Binding a strand and a helical face on a plasmid stabilization protein

This site posed a mixed chemical problem. A β-strand offered backbone groups for hydrogen bonding, while the helices beside it presented nonpolar side chains among charged and polar ones. A binder had to cover the greasy surface without leaving polar groups buried and unpaired. The target was a plasmid stabilization system protein from Pirellulaceae, and the binder was an antibody Fv. All structures and binding outcomes here were predicted computationally, and none was measured in an assay.

Target sequence: MSRYLLSHSANANLDEIAGDASNAVAILEALHNTFQVLANHPGVGTLREDLLPGIRVFSPPRPANNYVIFFYPISGGIEVAAVIHGSRDWISMFTDGFRPKKS

Starting Fv: VH: QVQLQESGPGLVKPSETLSLTCTVSGGSISRYTEYWGWIRQPPGKGLEWIGSIDFIQRTYYNPSLKSRVTISVDTSKNQFSLKMNSMTAADTAVYYCARLTDPFLEIRPNGQNLAIDYWGQGTLVTVSS VL: QSALTQPPSVSGAPGQRVAISCTGSSANIGEDYDVHWYQQLPRTAPKLLIYGNTERASGVPDRFSGSQSGTSASLVITGLQPEDEADYFCQSWDDSLNAHVFGTGTKVTVL

Predicted complex (target, then binder):
Amino acid sequence: MSRYLLSHSANANLDEIAGDASNAVAILEALHNTFQVLANHPGVGTLREDLLPGIRVFSPPRPANNYVIFFYPISGGIEVAAVIHGSRDWISMFTDGFRPKKS
Amino acid sequence: QVQLQESGPGLVKPSETLSLTCTVSGGSISRYTEYWGWIRQPPGKGLEWIGSIDFIQRTYYNPSLKSRVTISVDTSKNQFSLKMNSMTAADTAVYYCARLTDPFLEIRPNGQNLAIDYWGQGTLVTVSS
Amino acid sequence: QSALTQPPSVSGAPGQRVAISCTGSSANIGEDYDVHWYQQLPRTAPKLLIYGNTERASGVPDRFSGSQSGTSASLVITGLQPEDEADYFCQSWDDSLNAHVFGTGTKVTVL
Repeated sequence: MSRYLLSHSANANLDEIAGDASNAVAILEALHNTFQVLANHPGVGTLREDLLPGIRVFSPPRPANNYVIFFYPISGGIEVAAVIHGSRDWISMFTDGFRPKKS
Repeated sequence: QVQLQESGPGLVKPSETLSLTCTVSGGSISRYTEYWGWIRQPPGKGLEWIGSIDFIQRTYYNPSLKSRVTISVDTSKNQFSLKMNSMTAADTAVYYCARLTDPFLEIRPNGQNLAIDYWGQGTLVTVSS
Repeated sequence: QSALTQPPSVSGAPGQRVAISCTGSSANIGEDYDVHWYQQLPRTAPKLLIYGNTERASGVPDRFSGSQSGTSASLVITGLQPEDEADYFCQSWDDSLNAHVFGTGTKVTVL
């Protein structure tokens, strides 16, 4: 059965959305459904070796389309490494050695 | 520290509807990996899971009770609620509200890893004429 | 016909070892199904004792340990103390019932 594992960083990203966004339930539902799709089809994401070895990136559909999902394929699913709002300078986070904690 | 407190009537007449509310303090009800649920224990007997509501407000019910149960959330009051229709004497029990969580942050289709890490004090509900 | 069966009672003297079995099936105990354990002191709510088959919850003494093998799980209390006198329940998910299920419960008596 496919599953998704949340890093502590990803869990904190999701809790921030839950507390801050005016349409948080709709955004979180779209993210949850997207994580399940990625867990069943990890190759759908774009490989971004320039950011971190093996990391994949995916843009979820509306209403979560302003977020970017960072994840790794794992046996039986994925590990979600981060969920970052697209307006943030997330590229500098990776070039400065940012690495989400695994749970 | 998260605390859970049940409120509602302790006595319900047969065929009527039980309505309980759980007030959550010390933490937000709107947390991604946290589920909010109801569990009951008939006097001197074991525990039965009634149902839960997840972080995106989807509901999960014990199929043995599903036709009679509704769980809802009021995020503005940091509360969640249980309604159980058509009460009978067999429904007399202590009712607990609870937080269920995945202690490993591993989300599976049916919540196979969910543990109950916080329990309310419990409230006795007696069904009697 | 409980999905998870426990002995109704076990007993031991202070300092002794007791073990509580939780017997299930392939629908509720195994690689895909974690077993959790709860302690219920008299006239109180249950509290989480062991999660994920083996992990102690915060504040739980190391004399409590859990294990899982095949379609069964076990809770062991070593160095039994008078305050360990309580009811103990296992819990898991059952795929055939589509529900979280609790064991039948075990009363631990300290002699």

Residues are numbered sequentially along each chain, not by an antibody scheme. Binder residues carry VH or VL, and the others belong to the target.

At the start, CDR-H3 ran along the strand from R3 to L6, with salt bridging between VH E106 and R3. CDR-H1 and CDR-H2 faced the helices. Each design was made from the baseline, meaning the best design up to that point.

Design 1 combined VH Y32G, VH F55P and VH P109E. VH Y32 had lain against L6, L14, L28 and F35, hydrogen bonding to Y4 and, through the backbone, to D15. VH F55 had rested on H32, and VH P109 had grazed S2. The prediction marked this as probably a much worse binder. No reliable pose emerged. Losing the aromatic rings plausibly removed much buried surface, but no single swap could be blamed.

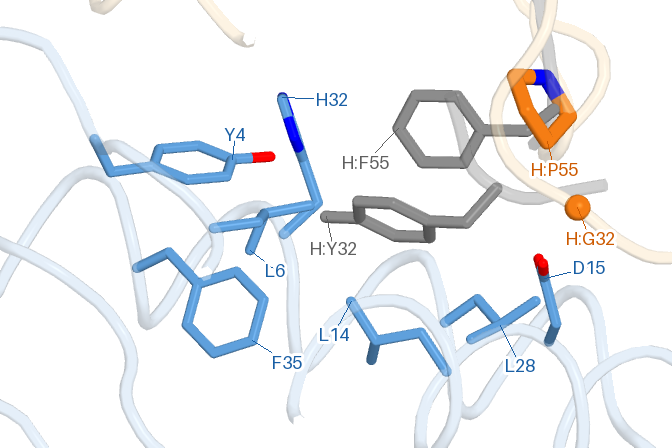
VH Y32G and VH F55P overlaid on the baseline pose near Y4, L14, L28 and H32, with old side chains gray, new ones orange and target residues blue. Throughout, dashed lines are the polar contacts of just the one model drawn; the text counts only contacts that most of the models share.

Design 2 made the swap VH L105G. The leucine had shared a backbone hydrogen bond with L6 and touched L6, H8 and N11. The swap severely compromised predicted affinity, and the complex could not be placed with confidence. Glycine can still form backbone bonds, so the likely costs were the missing side chain and a floppier loop.

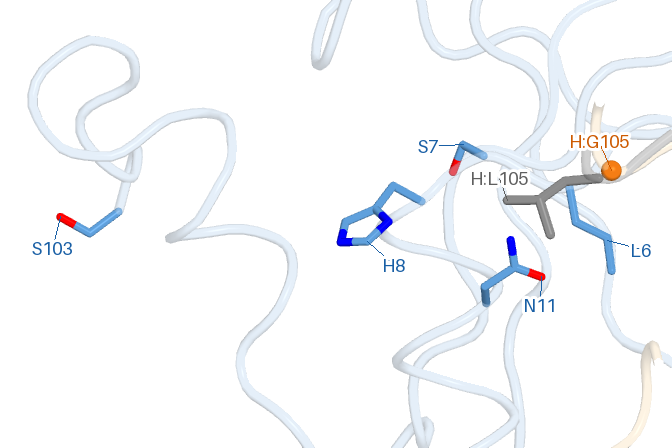
VH L105G beside L6, S7, H8 and N11.

Design 3 tried VL E31A, at a CDR-L1 residue with no lasting target contact. Once the swap was made, the modelled interaction was badly undermined, with no dependable pose. The contacts did not explain this.

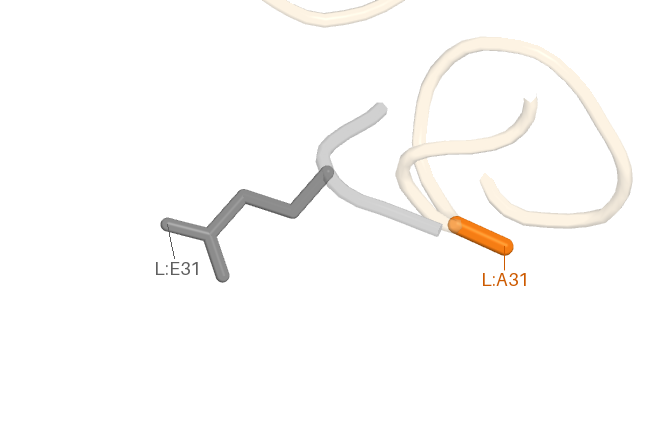
VL E31A overlaid on the baseline pose, with no target residue close enough to draw.

Design 4 introduced VH S30L, where the serine had only brushed A18. This swap was expected to improve binding. The leucine settled against A18 and V25, although VH R58 lost its hydrogen bond to H32. A larger nonpolar side chain probably suited this small hydrophobic patch better than a hydroxyl. The design became the baseline.

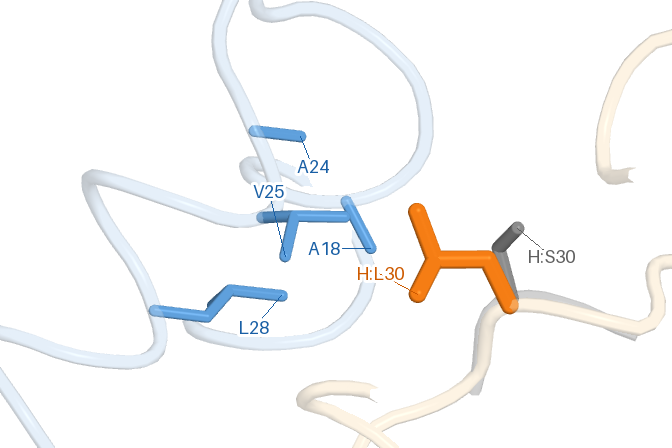
VH S30L beside A18, A24, V25 and L28.

Design 5 joined VH R58V, VH R108K and VH P109L. In the new baseline, VH R58 hydrogen bonded to N33, VH R108 sat near the likewise positive R3, and VH P109 leaned on M1. The variant was predicted to be by far the weaker binder, and it had no trustworthy pose. Valine could not replace the hydrogen bond, lysine kept the charge repulsion, and losing proline may have loosened the loop. Their effects could not be separated.

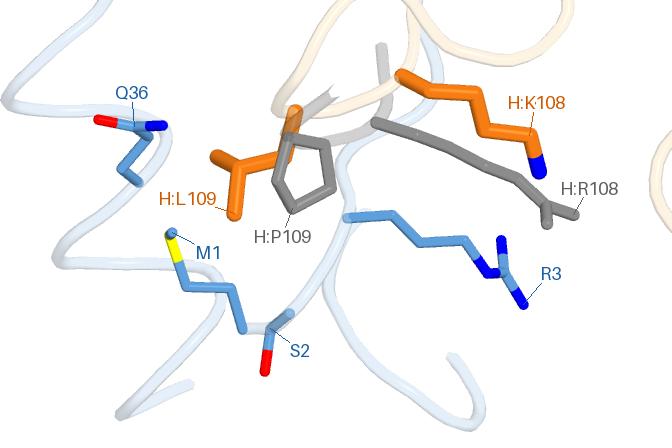
VH R108K and VH P109L overlaid on the baseline pose near M1, S2, R3 and Q36.

Design 6 carried VH R31K, VH Y32N and VH F55L. VH R31 had lain against D15 in a salt bridge, VH Y32 had occupied the pocket lined by L6, L14, L28 and F35, and VH F55 had touched H32. Against the baseline, the variant was computed to bind much more weakly. The lysine kept the salt bridge, and the leucine met L28. The asparagine kept L14 and the backbone bond to D15 and gained a hydrogen bond to H32, but lost Y4, L6, L28 and F35. VH L30 also left A18 and V25. An underfilled pocket was a plausible cause, though the other swaps may have contributed.

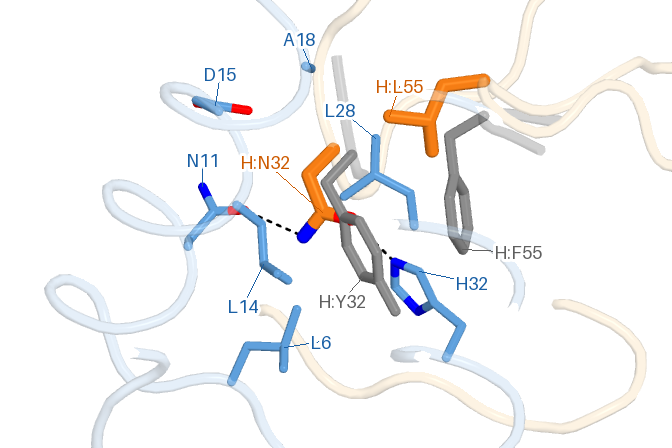
VH Y32N and VH F55L with L6, L14, D15, L28 and H32.

Design 7 brought together VH Y32M, VH R58K and VH L105M. The tyrosine had filled its pocket and bonded to Y4 and D15, the arginine had bonded to N33, and the leucine had touched L6, H8 and N11. The computed verdict was probably a far worse binder. VH M32 reached Y4, L14, L28, H32 and F35, but without the hydrogen bonds. VH K58 held no steady contact, and VH M105 kept its backbone bond to L6 while no longer nestling against that residue. VH L30 lost A18, and VH I56 lost L28. Broadly similar side chains apparently could not, in combination, reproduce the fit.

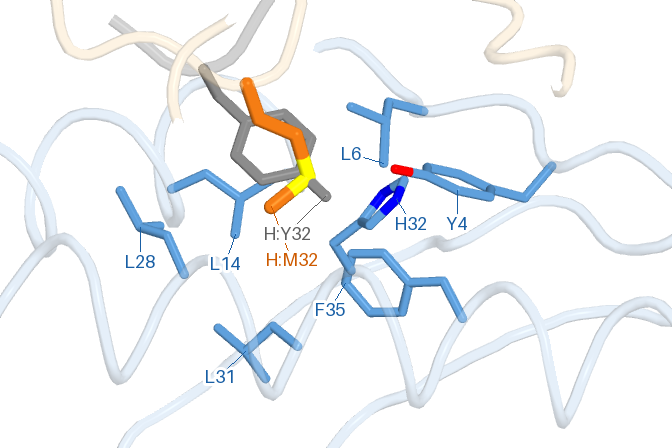
VH Y32M among Y4, L6, L14, L28, H32 and F35.

Design 8 combined VH Y60N, VL E31A and VL W93Y, all at positions without a persistent target contact. Together the swaps boosted predicted affinity, and all were carried into the baseline. The new residues made no steady contact either, and VH L30 lost A18, so the contacts offered no explanation. VL E31A had fared very poorly alone in design 3, a reminder that a swap's outcome can depend on the surrounding sequence.

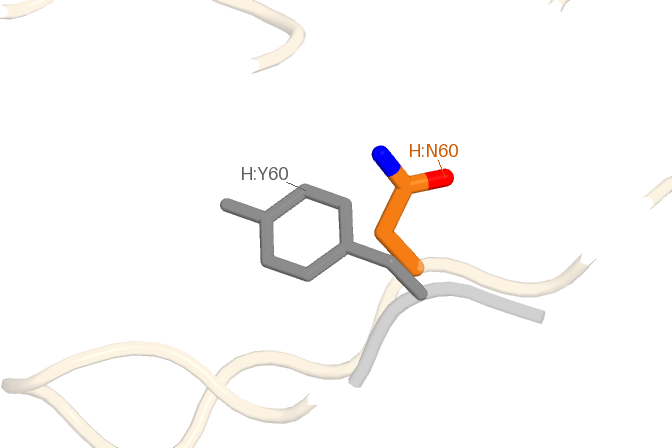
VH Y60N, with no target residue near enough to draw.

Design 9 made VH Y32P, VH Q57G and VH D102N. The tyrosine had held its usual pocket contacts, VH Q57 had skimmed V25, and VH D102 had no regular partner on the target. With these swaps in place, the predicted interaction was greatly weakened. The proline touched L14, L28 and H32 but lost L6, F35 and the bonds to Y4 and D15. Neither VH G57 nor VH N102 engaged the target steadily, and VH I56 lost H32. Proline, short and lacking a backbone NH, was the natural suspect.

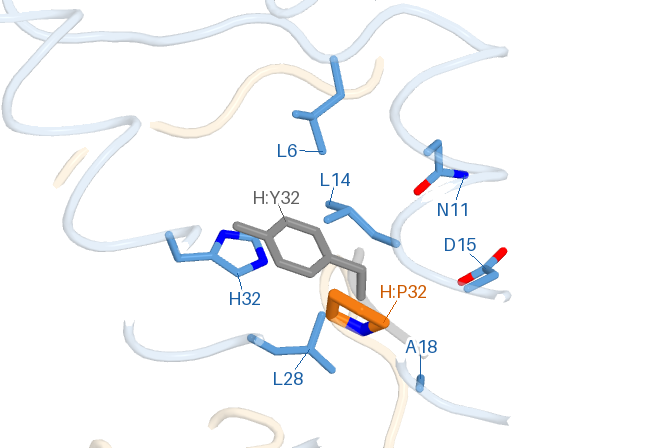
VH Y32P with L6, L14, D15, L28 and H32.

Design 10 took VH Y32P alone, again replacing the ring that bonded to Y4 and lay among L6, L14, L28 and F35. The swap was expected to weaken binding sharply. No convincing pose was found. This one change was therefore enough for a large predicted loss, probably because proline could supply neither the reach nor the hydrogen bonding of tyrosine.

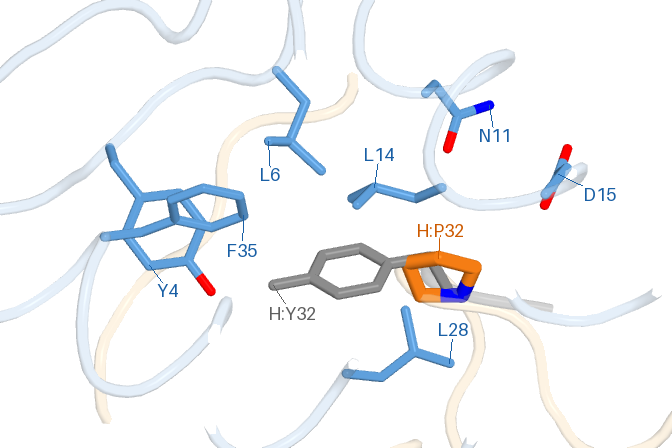
VH Y32P with Y4, L6, L14, D15, L28 and F35.

Design 11 took VH D102N alone, at a CDR-H3 position that had no stable target contact. Built from the baseline, this variant was predicted to be the stronger binder, and it became the baseline in turn. The asparagine still made no steady contact, but VH I107 now also rested on L6. Removing the charge may have helped the loop settle along the strand. Any such benefit had been hidden in design 9.

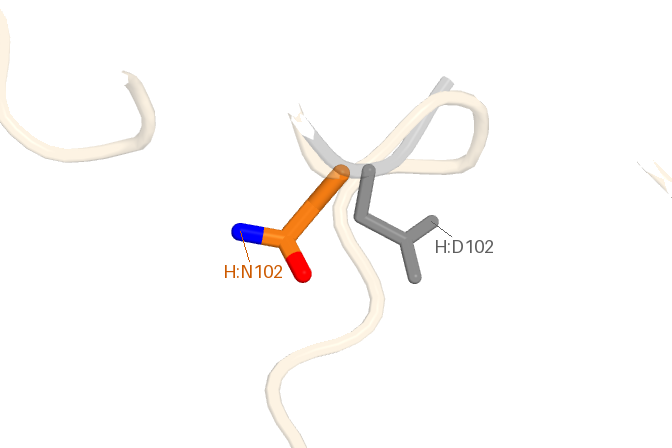
VH D102N, with no target residue within drawing range.

Design 12 tried VH Y32W. In this baseline, the tyrosine touched L6, L14 and L28 and kept its bonds to Y4 and D15. Compared with it, the variant was modelled as binding more weakly, though the drop was milder than in the other designs that changed this position. Tryptophan covered L6, L14, L28, H32 and F35 but made neither hydrogen bond, and VH R58 lost its contact with H32. A large ring seemed to suit the pocket, yet extra nonpolar contact apparently did not repay the lost polar bonds.

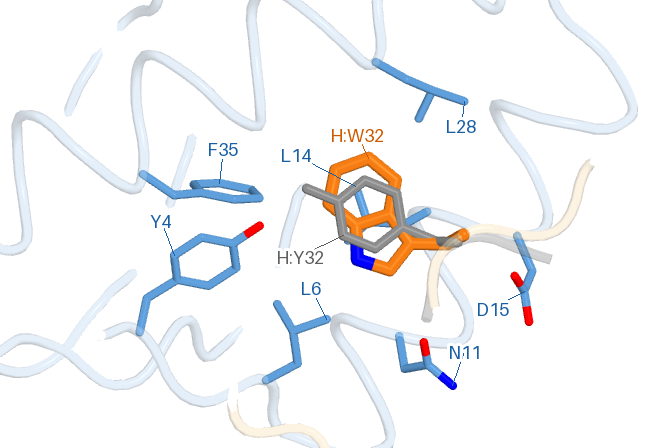
VH Y32W among Y4, L6, L14, D15, L28 and F35.

Design 13 introduced VH L105N, replacing the leucine that bonded to the L6 backbone and lay against L6, H8 and N11. By prediction, this was probably a much poorer binder. Asparagine retained the backbone bond and the contact with L6 but lost H8 and N11. Since the two side chains are similar in size, the site seemed to need leucine's nonpolar surface and shape as well as backbone pairing.

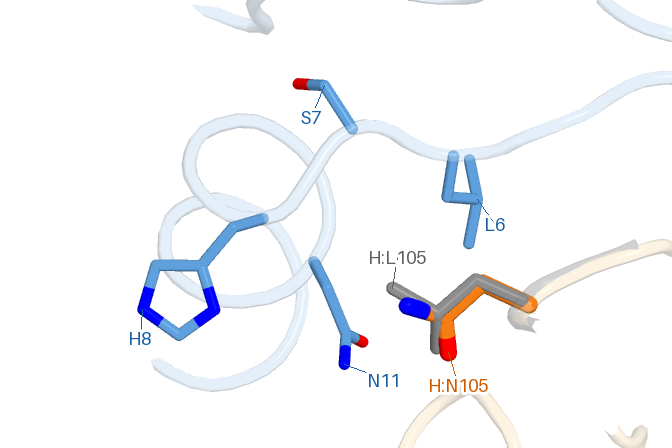
VH L105N beside L6, S7, H8 and N11.

Design 14 made VH Y32D, exchanging the ring that sat among L6, L14 and L28 and bonded to Y4 and D15. The swap cut predicted affinity steeply and left the pose undetermined. Aspartate would have put a short, charged group among leucines and near the acidic D15, probably at a high cost in lost hydration and repulsion.

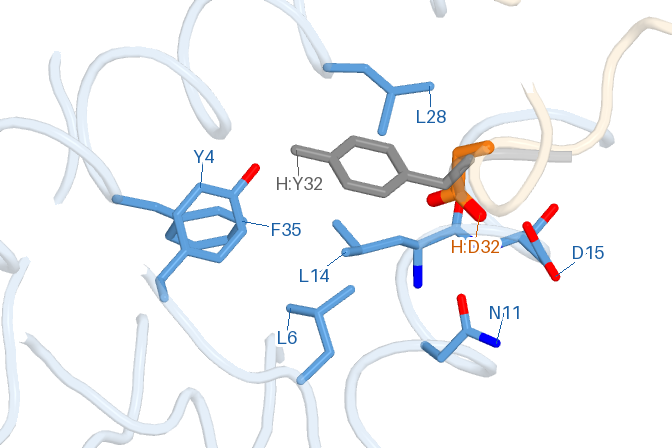
VH Y32D overlaid on the baseline pose near Y4, L6, L14, D15 and L28.

Design 15 tried VH T33N, where the threonine had lightly touched L6 and N11. After the swap, the modelled interaction remained about as strong as in the baseline, which was retained. The asparagine grazed only N11, while VH R58 lost its contact with H32 and VH E106 lost L5. This peripheral position appeared to accept either small polar residue.

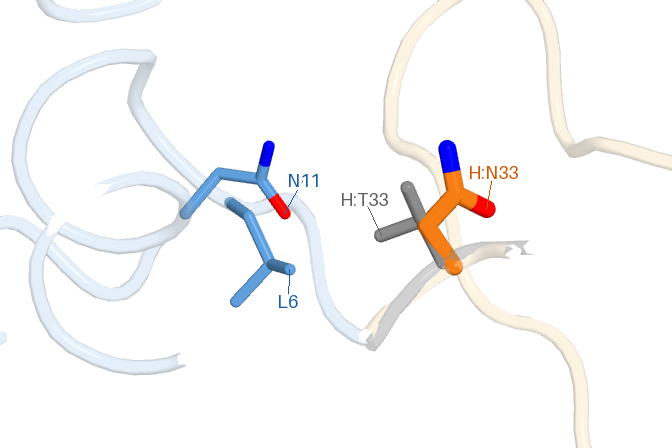
VH T33N beside L6 and N11.

Design 16 returned to VH L105G, now in the later baseline, where the leucine still paired with L6 and touched H8 and N11. The swap was expected to reduce binding greatly. As in design 2, no credible pose formed, suggesting that the gains elsewhere had not made this side chain dispensable.

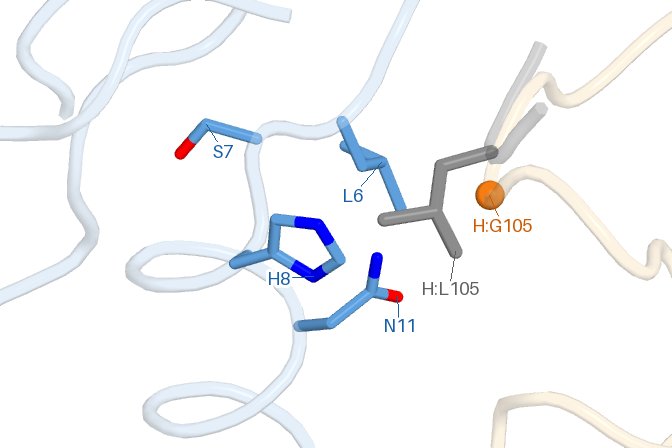
VH L105G with L6, S7, H8 and N11.

Design 17 made VH I107P. The isoleucine had shared a backbone hydrogen bond with Y4 and lain against Y4 and L6. This variant was predicted to be much the weaker binder, with no well-defined pose. Proline cannot donate a backbone hydrogen bond and fits poorly within a paired strand, so it probably disrupted the pairing with the target.

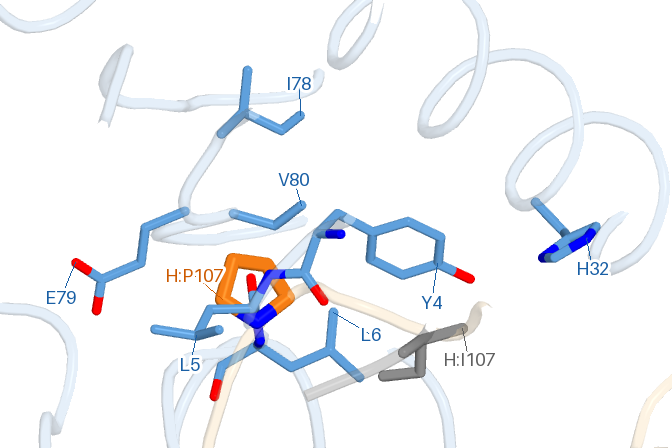
VH I107P overlaid on the baseline pose near Y4, L5 and L6.

The best design overall was design 11, which carried VH S30L, VH Y60N, VH D102N, VL E31A and VL W93Y. It had a confidently modelled interface and was predicted to bind far better than the start.

Final Fv: VH: QVQLQESGPGLVKPSETLSLTCTVSGGSILRYTEYWGWIRQPPGKGLEWIGSIDFIQRTNYNPSLKSRVTISVDTSKNQFSLKMNSMTAADTAVYYCARLTNPFLEIRPNGQNLAIDYWGQGTLVTVSS VL: QSALTQPPSVSGAPGQRVAISCTGSSANIGADYDVHWYQQLPRTAPKLLIYGNTERASGVPDRFSGSQSGTSASLVITGLQPEDEADYFCQSYDDSLNAHVFGTGTKVTVL

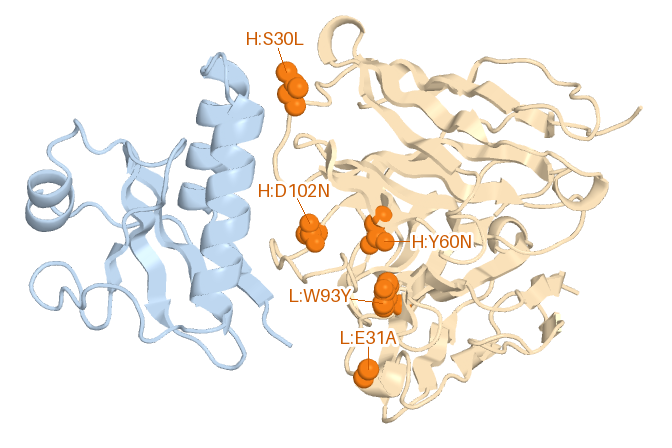
The final complex, with the target pale blue, the binder pale orange and side chains that differ from the start as orange spheres.

The predictions favored a binder anchored on both the strand and the adjacent pocket. On the strand, VH L105 and VH I107 paired with the backbone of L6 and Y4 and added branched nonpolar side chains. In the pocket, VH Y32 combined an aromatic ring against L6, L14 and L28 with hydrogen bonds to Y4 and D15, and no replacement tried matched it.

Around these anchors, the final model placed nonpolar VH F55 on A18, A24, V25 and L28, and VH I56 on L28, E29 and H32. Salt bridges joined VH R31 to D15, VH R58 to E29 and VH E106 to R3, though none of these residues was tested alone. The predictions also preferred leucine to serine at VH 30 and neutral asparagine to aspartate at VH 102. They argued against small or charged residues at VH 32, glycine or asparagine at VH 105, and proline at VH 32 or VH 107.